# A nanobody against a putative tick thyropin

The nanobody covered a patch of the putative thyropin from Amblyomma cajennense where strands bearing aromatic side chains lay beside loops and part of a helix, with charged residues among the nonpolar ones. All structures and changes in binding described here came from computation, not experiment.

Target sequence: MTRSAPWVLVTFALIGYIYCAHTGETDCQRRRRNEQRATRNLTGLLVPECDERGEYKAIQCFGEVVGGGRPFCACYDREFGQIKGPSRKLRSCNCVREHYEWERRRGANRGDEPRCNGTSGEYNPVQCSTDQHWCVDSDTGALLGNKQAGGCSSDLSHISCGTRRL

Starting nanobody: QVQLVETGGGLVQAGGSLRLSCATSGFTSSIFYMGWYRQAPGKERELVASILSDGTTYYADSVKGRFTISRDNAKNTISLEMNSLKPDDTAVYYCNIALADDPFQENWGQGTQVTVSS

Predicted structure:
Amino acid sequence: MTRSAPWVLVTFALIGYIYCAHTGETDCQRRRRNEQRATRNLTGLLVPECDERGEYKAIQCFGEVVGGGRPFCACYDREFGQIKGPSRKLRSCNCVREHYEWERRRGANRGDEPRCNGTSGEYNPVQCSTDQHWCVDSDTGALLGNKQAGGCSSDLSHISCGTRRL
Amino acid sequence: QVQLVETGGGLVQAGGSLRLSCATSGFTSSIFYMGWYRQAPGKERELVASILSDGTTYYADSVKGRFTISRDNAKNTISLEMNSLKPDDTAVYYCNIALADDPFQENWGQGTQVTVSS
């Protein structure tokens, strides 16, 4: 395959970027449309789920559910790829994706490291910073109640946050 | 480059048997999903049998008890053993895999013809 000059590649990239921003079709939406195009009835084919903004949903679950049991699921970043799984033990991927994004942030805006259950992908019920801890919803990470003194180096193992989910 | 090559198709009389094989290569991730699909002339492609990385299998109702899907991880091959073949099983059979590192990427073979005469 031959490639155009660098000027031409830059021009096509800009036009493609502007077109995508204008039309709103994302990579997830394009891949979903392409997977469904060939047949309306194709069972077993893996098709991504996109959120209302057209980004990949954080949790993607696959396959036929035969004989009971949980489906295999995987955690996806917003645009480009799988970041965890597949596993039948995943229950949420919001924390996993936030942690993936946290790892890539730099400087003062990085924020606190989200603490995730390595098996289920959920937020650990207790989150912490250098000097505070707080309870969160296991799926959404939303603050429950108030932040308390005592950071990650404190013994937090006996804190009870309940099981509320938003 | 992921490559899938189906073999084992052919002409067989009703009641006969065939064994299809799918040789896979060109990847380093593990195979998460393997499926055999078929498409008869003028019909939509349909799932025949599948197997997941944990050994869980699925079979279409029309082939249950007659077809067996299996995998050989050491040879990177997927097989479909087809017994008690019927003329309605006549189709092009396609192998499909999904890799664990990108399960949404489709990876199809070129297909192998199975013809069952009465």

Residues are numbered sequentially along each chain, not by an antibody scheme. Each design was made from the best one so far, called the parent, and compared with it.

## 1. Y33N+P103M

In the starting nanobody, Tyr33 of CDR1 had no steady contact, while Pro103 of CDR3 rested on target Phe62. The double mutant was a poorer predicted binder and was set aside. It could not be placed reliably on the target, so contacts offered no explanation.

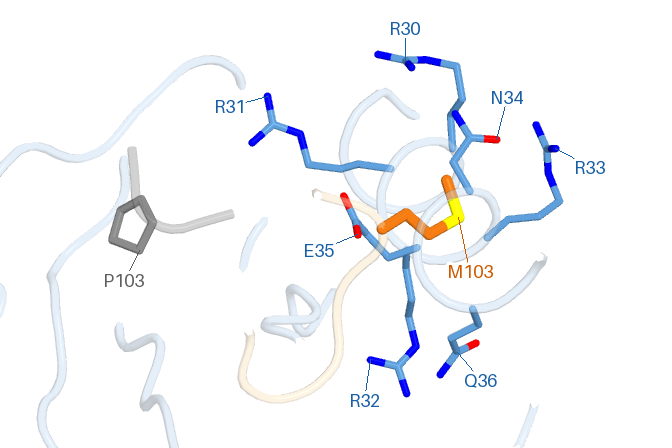
P103M overlaid on the parent's pose near target Arg31 and Glu35, with the old side chain gray, the new one orange and target residues blue. Each close-up shows one of several predicted models, with close polar atoms joined by dashes; some don't hold up in repeat predictions, and the text doesn't count them.

## 2. P103I+F104L

Pro103 touched target Phe62, and its neighbor Phe104 lay against target Leu46, Val47, Pro48, Gln60, Phe62 and Tyr76. Replacing both gave a better predicted binder, which became the parent.

Ile103 met target Ala74 and Pro86, and its backbone hydrogen-bonded to Tyr76 and Gln82. Leu104 contacted target Leu46, Gln60, Tyr76 and Phe80, with backbone bonds to Arg31 and Tyr76. Removing proline frees a backbone NH and may have let the loop settle differently, though neither mutation was tested alone.

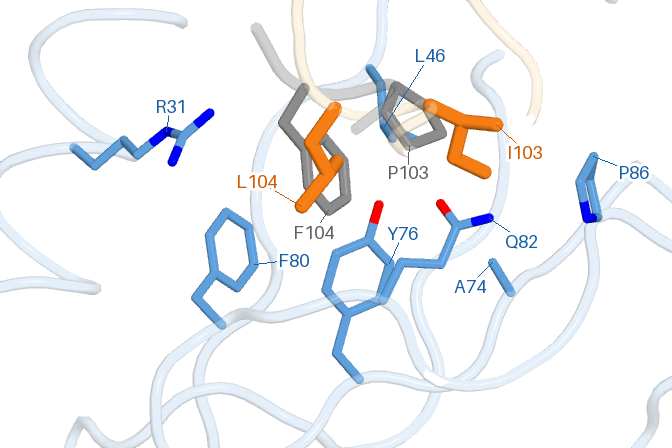
P103I+F104L among target Arg31, Leu46, Tyr76, Gln82 and Pro86.

## 3. L52I

Leu52 in CDR2 leaned on target Phe72. The isoleucine version was an essentially equivalent predicted binder, and the parent was retained. Ile52 touched the same ring, suggesting that either branching pattern suited this contact.

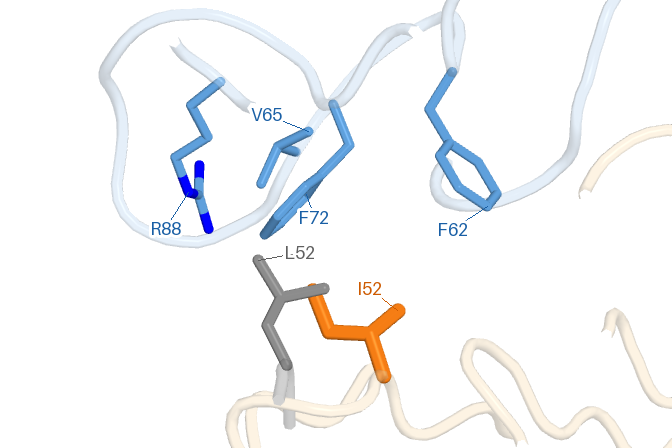
L52I beside target Phe62, Val65 and Phe72.

## 4. T56V+Y58F+D102E+L104Y

In CDR2, Thr56 grazed target Val66 and Arg88, and Tyr58 lay on that valine. In CDR3, Asp102 hydrogen-bonded to target Tyr76, which the binder's Leu104 also touched. This design was a far poorer predicted binder and was dropped. No dependable complex emerged, and no single mutation could be blamed.

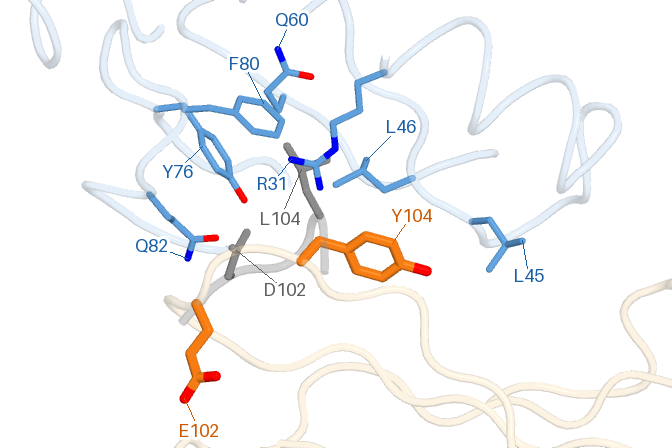
D102E+L104Y overlaid on the parent's pose near target Arg31, Leu46 and Tyr76.

## 5. A100S+I103P

Ala100 and Ile103 of CDR3 both touched target Pro86 and made backbone bonds to Gln82. Mutating them produced a much poorer predicted binder, which was discarded. Its placement was uncertain. Restoring proline may have disrupted the loop's backbone bonding, but the serine could also have contributed.

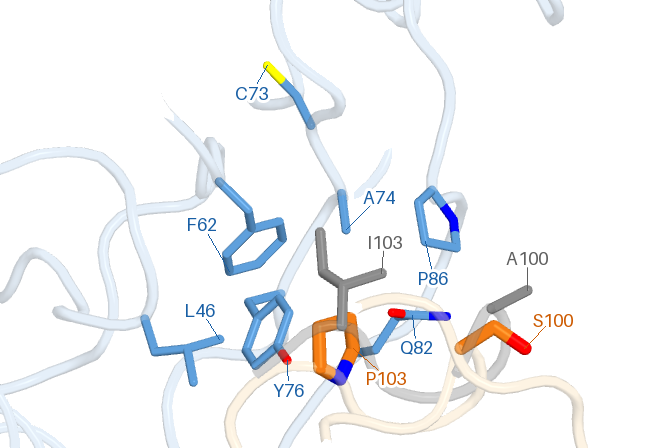
A100S+I103P with target Tyr76, Gln82 and Pro86.

## 6. L52I+A100G+D102L+I103V

Leu52 contacted target Phe72, while Ala100, Asp102 and Ile103 together tied CDR3 to target Tyr76, Gln82 and Pro86. The combination was a far poorer predicted binder, so the parent stood. No clear binding mode was found. Since L52I alone had been neutral, the CDR3 mutations were the likelier cause.

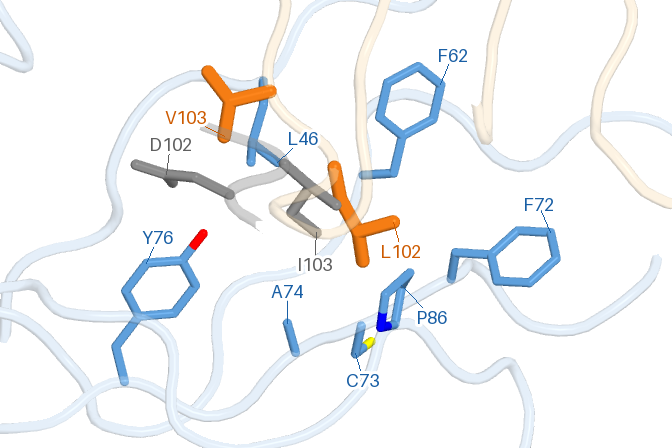
D102L+I103V overlaid on the parent's pose near target Ala74, Tyr76 and Pro86.

## 7. Y33F+S53D+D54L+D102F

In this parent, Tyr33 touched target Gly44 and Phe62. Ser53 of CDR2 brushed target Phe72, Asp54 formed a salt bridge with target Arg88, and Asp102 bonded to target Tyr76. A much poorer predicted binder resulted and was not kept. Losing both aspartate interactions was a plausible cost, but there was no trustworthy structure to confirm it.

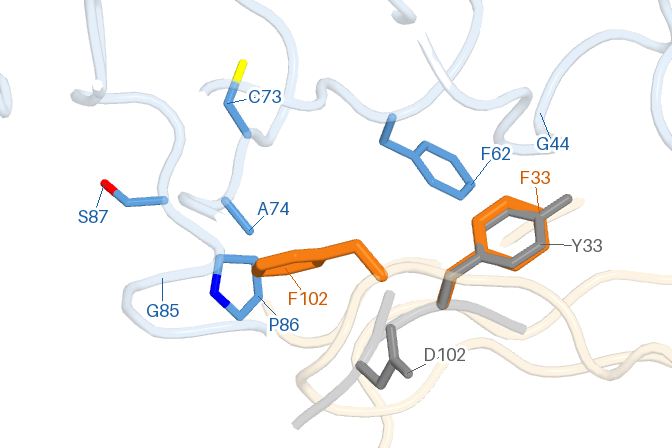
Y33F+D102F overlaid on the parent's pose near target Gly44, Phe62 and Pro86.

## 8. F32Y+D54E+D101A+L104G

Phe32 of CDR1 nestled against target Phe62, Phe72 and Pro86. Asp54 paired with target Arg88, Asp101 skimmed target Gln82, and Leu104 lay against target Leu46 and Tyr76. The mutant was a far poorer predicted binder and was abandoned. Its position was unresolved, and the nonpolar bulk lost with glycine was only one possible cause.

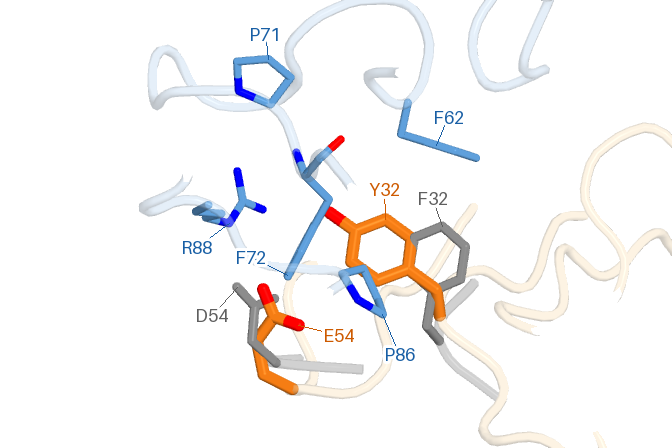
F32Y+D54E overlaid on the parent's pose near target Phe62, Phe72 and Arg88.

## 9. L104E

Leu104 sat among target Leu46, Gln60, Tyr76 and Phe80. Glutamate here made a far poorer predicted binder, and leucine stayed. No reliable complex was obtained. Burying a carboxylate among largely nonpolar neighbors was probably costly, even with target Arg31 nearby.

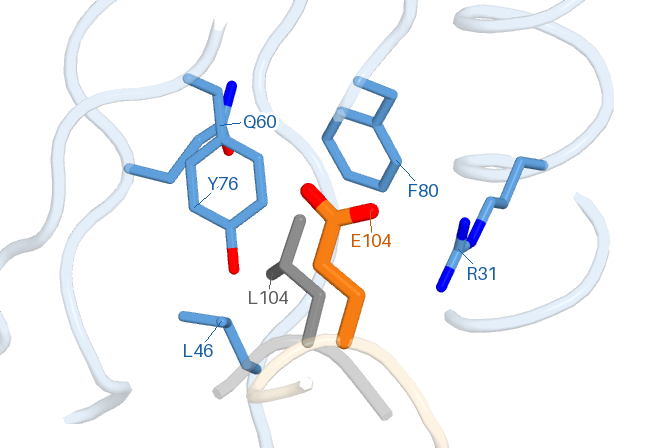
L104E overlaid on the parent's pose among target Arg31, Leu46, Tyr76 and Phe80.

## 10. Y33K

Tyr33 of CDR1 rested against target Gly44 and Phe62. With lysine, the nanobody was a better predicted binder and became the parent. Lys33 still touched target Phe62 and added a hydrogen bond to the Gly44 backbone, suggesting that both its hydrocarbon stem and its amino tip were useful. Elsewhere, Leu52 reached target Phe62, and Leu104 reached target Tyr56.

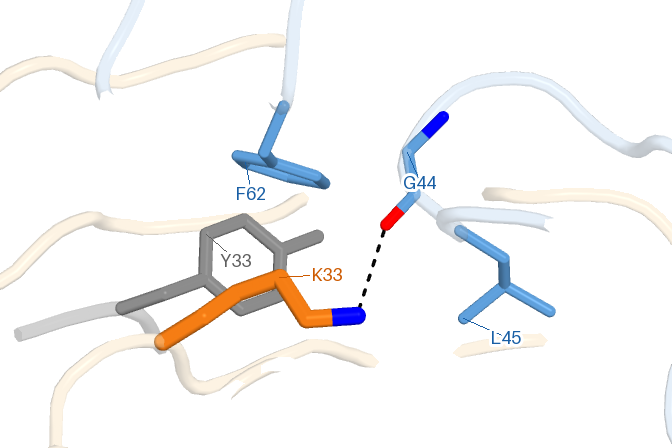
Y33K beside target Gly44, Leu45 and Phe62.

## 11. K33Y+L52I+I103F+E106N

Lys33 bonded to target Gly44, Leu52 touched target Phe62 and Phe72, and Ile103 met target Leu46, Ala74 and Pro86. Glu106 of CDR3 lay on target Leu45, close to the like-charged Glu35. This design was a better predicted binder, and all four mutations were carried forward.

Phe103 spread across target Gln60, Cys61, Phe62, Phe72, Cys73, Ala74, Tyr76 and Pro86, keeping its backbone bond to Gln82. Asn106 hydrogen-bonded to target Glu35 and the Leu46 backbone. Tyr33 touched target Leu46 and Phe62, Ile52 met target Val66 and Phe72, and the nanobody's framework Glu44 gained bonds to target Thr39 and Arg40. Broader packing and relief of charge repulsion were likely contributors, although their shares could not be separated.

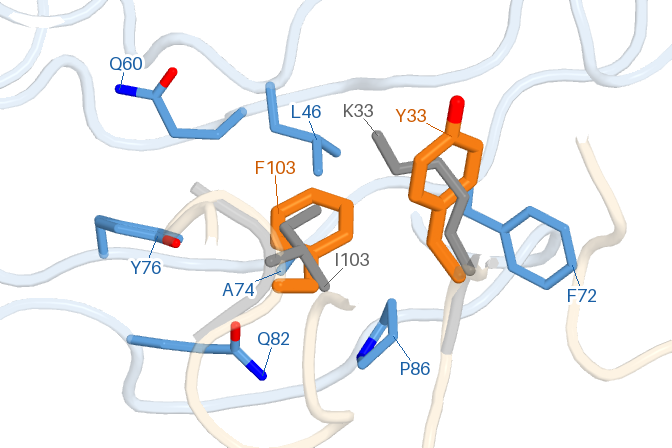
K33Y+I103F among target Leu46, Gln60, Phe72, Tyr76 and Pro86.

## 12. I52F+Y58K+F103I+L104F

Ile52 and Tyr58 together covered target Val65, Val66 and Phe72. Phe103 spanned the target's strands, and Leu104 touched target Leu46 through Pro48, Gln60 and Tyr76. The result was a poorer predicted binder, leaving the parent in place.

Ile103 retained only target Pro86 and the bond to Gln82, whereas Phe104 kept leucine's partners. Phe52 lay on target Phe62 and Phe72, and Lys58 formed a salt bridge with target Glu64. Lost packing at position 103 may have outweighed that new pairing.

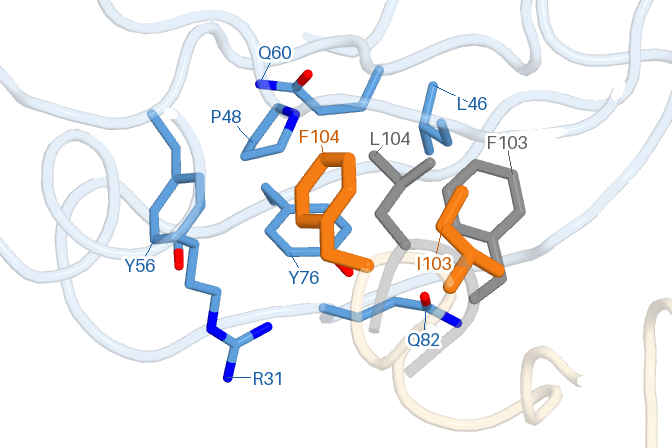
F103I+L104F with target Leu46, Pro48, Tyr76 and Gln82.

## 13. Y58S

Tyr58 of CDR2 lay across target Val65 and Val66. Serine gave a poorer predicted binder and was not adopted. It made no lasting contact, while Ile52 lost target Val66 and Thr56 lost target Gly67. The ring probably helped seat CDR2 against this loop.

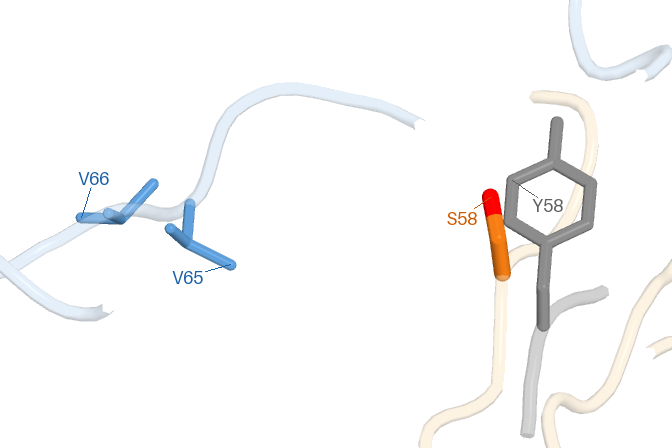
Y58S beside target Val65 and Val66.

## 14. S29F+F103P+L104F+N106P

Ser29 of CDR1 had no steady partner. Phe103 and Leu104 both touched target Gln60 and Tyr76, and Asn106 bonded to target Glu35 and Leu46. This was a much poorer predicted binder and went no further. It had no convincing placement, perhaps because the prolines constrained CDR3 while removing an aromatic ring and hydrogen-bonding groups.

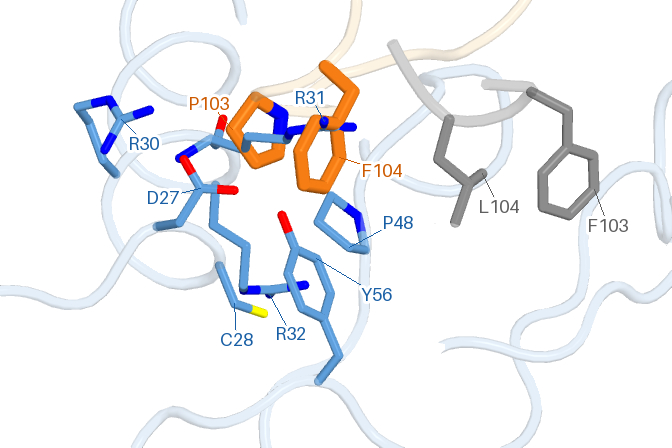
F103P+L104F overlaid on the parent's pose near target Arg31, Pro48 and Tyr56.

## 15. F103H

Phe103 occupied the surface formed around target Phe62, Phe72, Ala74 and Tyr76. Histidine yielded a far poorer predicted binder, so phenylalanine remained. In a rearranged interface, His103 touched target Phe80 and hydrogen-bonded to Arg31, Tyr76 and Gln82, but the broad packing was gone. The smaller, more polar ring apparently suited that hydrophobic site badly.

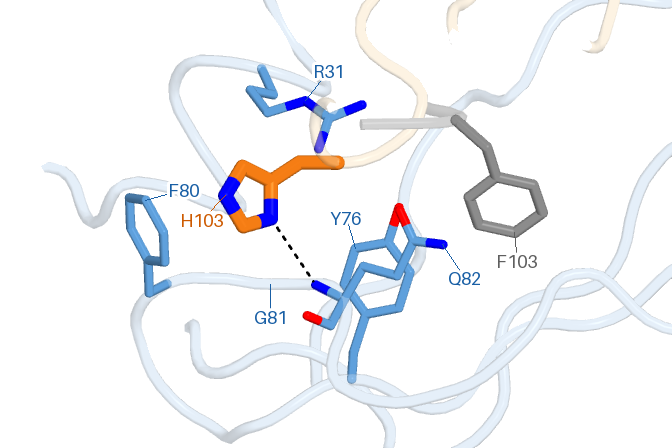
F103H near target Arg31, Tyr76, Phe80 and Gln82, with the parent overlaid on the new pose.

## 16. N96D+A100V+D101E+L104H

Within CDR3, Asn96 lightly touched target Leu46, against which the binder's Leu104 also rested. Ala100 made a backbone bond to target Gln82, and the binder's Asp101 grazed that glutamine. Together the mutations made a far poorer predicted binder, which was dropped. Its geometry was uncertain. Polarity at position 104 may have hurt, as in design 9, but was not isolated here.

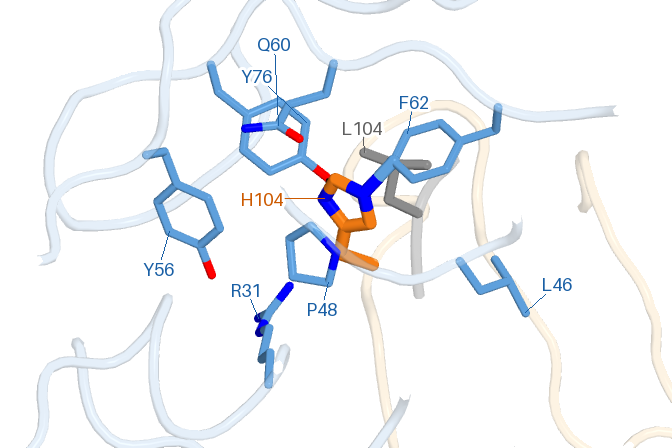
L104H among target Leu46, Pro48, Gln60 and Tyr76.

## 17. D54T

Asp54 of CDR2 leaned on target Phe72 and paired with Arg88. The threonine mutant was a much poorer predicted binder, and aspartate was kept. Thr54 lacked the salt bridge and scarcely reached target Phe72, while CDR2 also lost target Val65 and Gly67. The charge pair probably anchored this part of the nanobody.

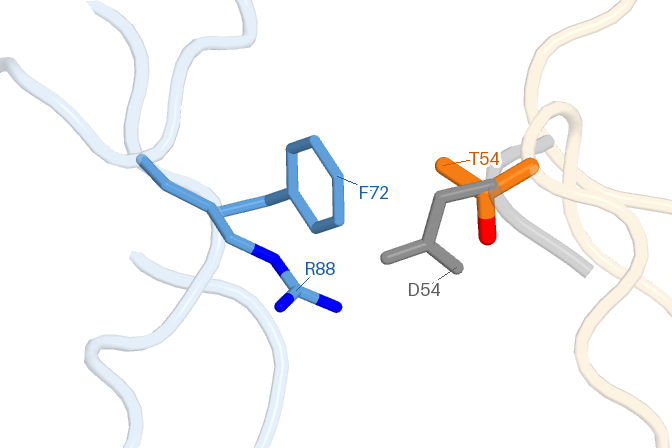
D54T beside target Phe72 and Arg88.

## 18. N106K

Asn106 hydrogen-bonded to target Glu35 and the Leu46 backbone. Lysine made the design a far poorer predicted binder and was not retained. Lys106 lay against target Glu35 and Leu45 without a salt bridge or either hydrogen bond, and the nanobody's Tyr37 and Glu44 lost bonds too. Hydrogen-bond geometry seemed to matter more here than opposite charge.

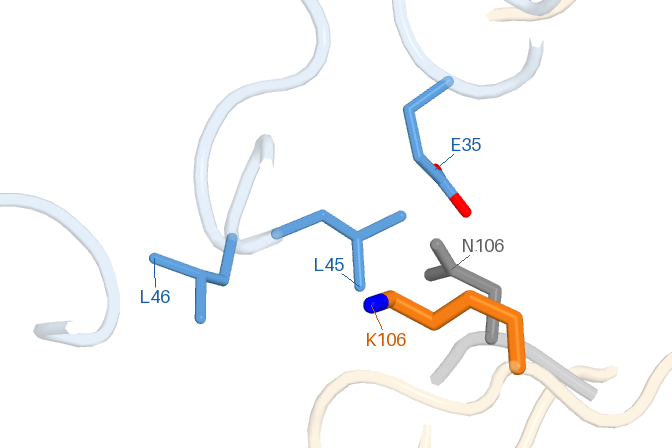
N106K beside target Glu35, Leu45 and Leu46.

## What the target wanted from a binder

Design 11 was the best overall and a far better predicted binder than the start, with a confidently modelled interface. It carried L52I+P103F+F104L+E106N, position 33 having returned to tyrosine.

Final nanobody: QVQLVETGGGLVQAGGSLRLSCATSGFTSSIFYMGWYRQAPGKERELVASIISDGTTYYADSVKGRFTISRDNAKNTISLEMNSLKPDDTAVYYCNIALADDFLQNNWGQGTQVTVSS

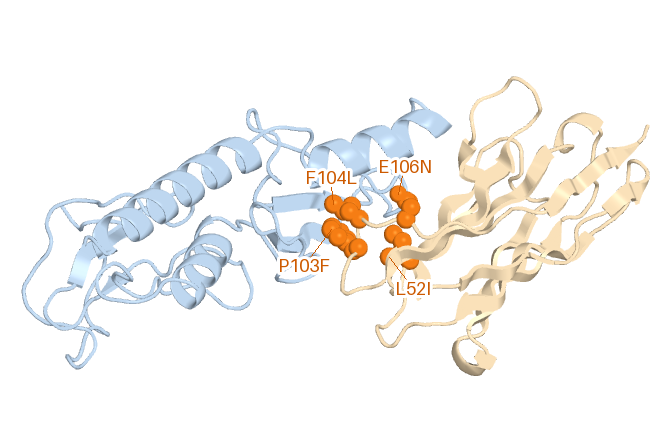
The final complex, with the target pale blue, the nanobody pale orange and side chains that differ from the start as orange spheres.

The predictions favored a hydrophobic center in CDR3, with phenylalanine at 103 across the target's strands and a nonpolar residue such as leucine at 104 beside target Leu46 and Tyr76. At 106 they favored a neutral amide able to bond to both target Glu35 and the Leu46 backbone.

In CDR2, they favored aspartate at 54 opposite target Arg88 and tyrosine at 58 over target Val65 and Val66, while position 52 accepted leucine or isoleucine. In CDR1, Phe32 met target Phe62, Phe72 and Pro86 but was never varied alone. Lysine beat tyrosine at 33 in the only direct comparison, although the best design carried tyrosine.

Single mutations argued against histidine at 103, negative charge at 104, lysine at 106, a small residue at 58 and loss of the acid at 54. Every design that introduced proline into CDR3 was also a far poorer predicted binder, though always in company with other mutations.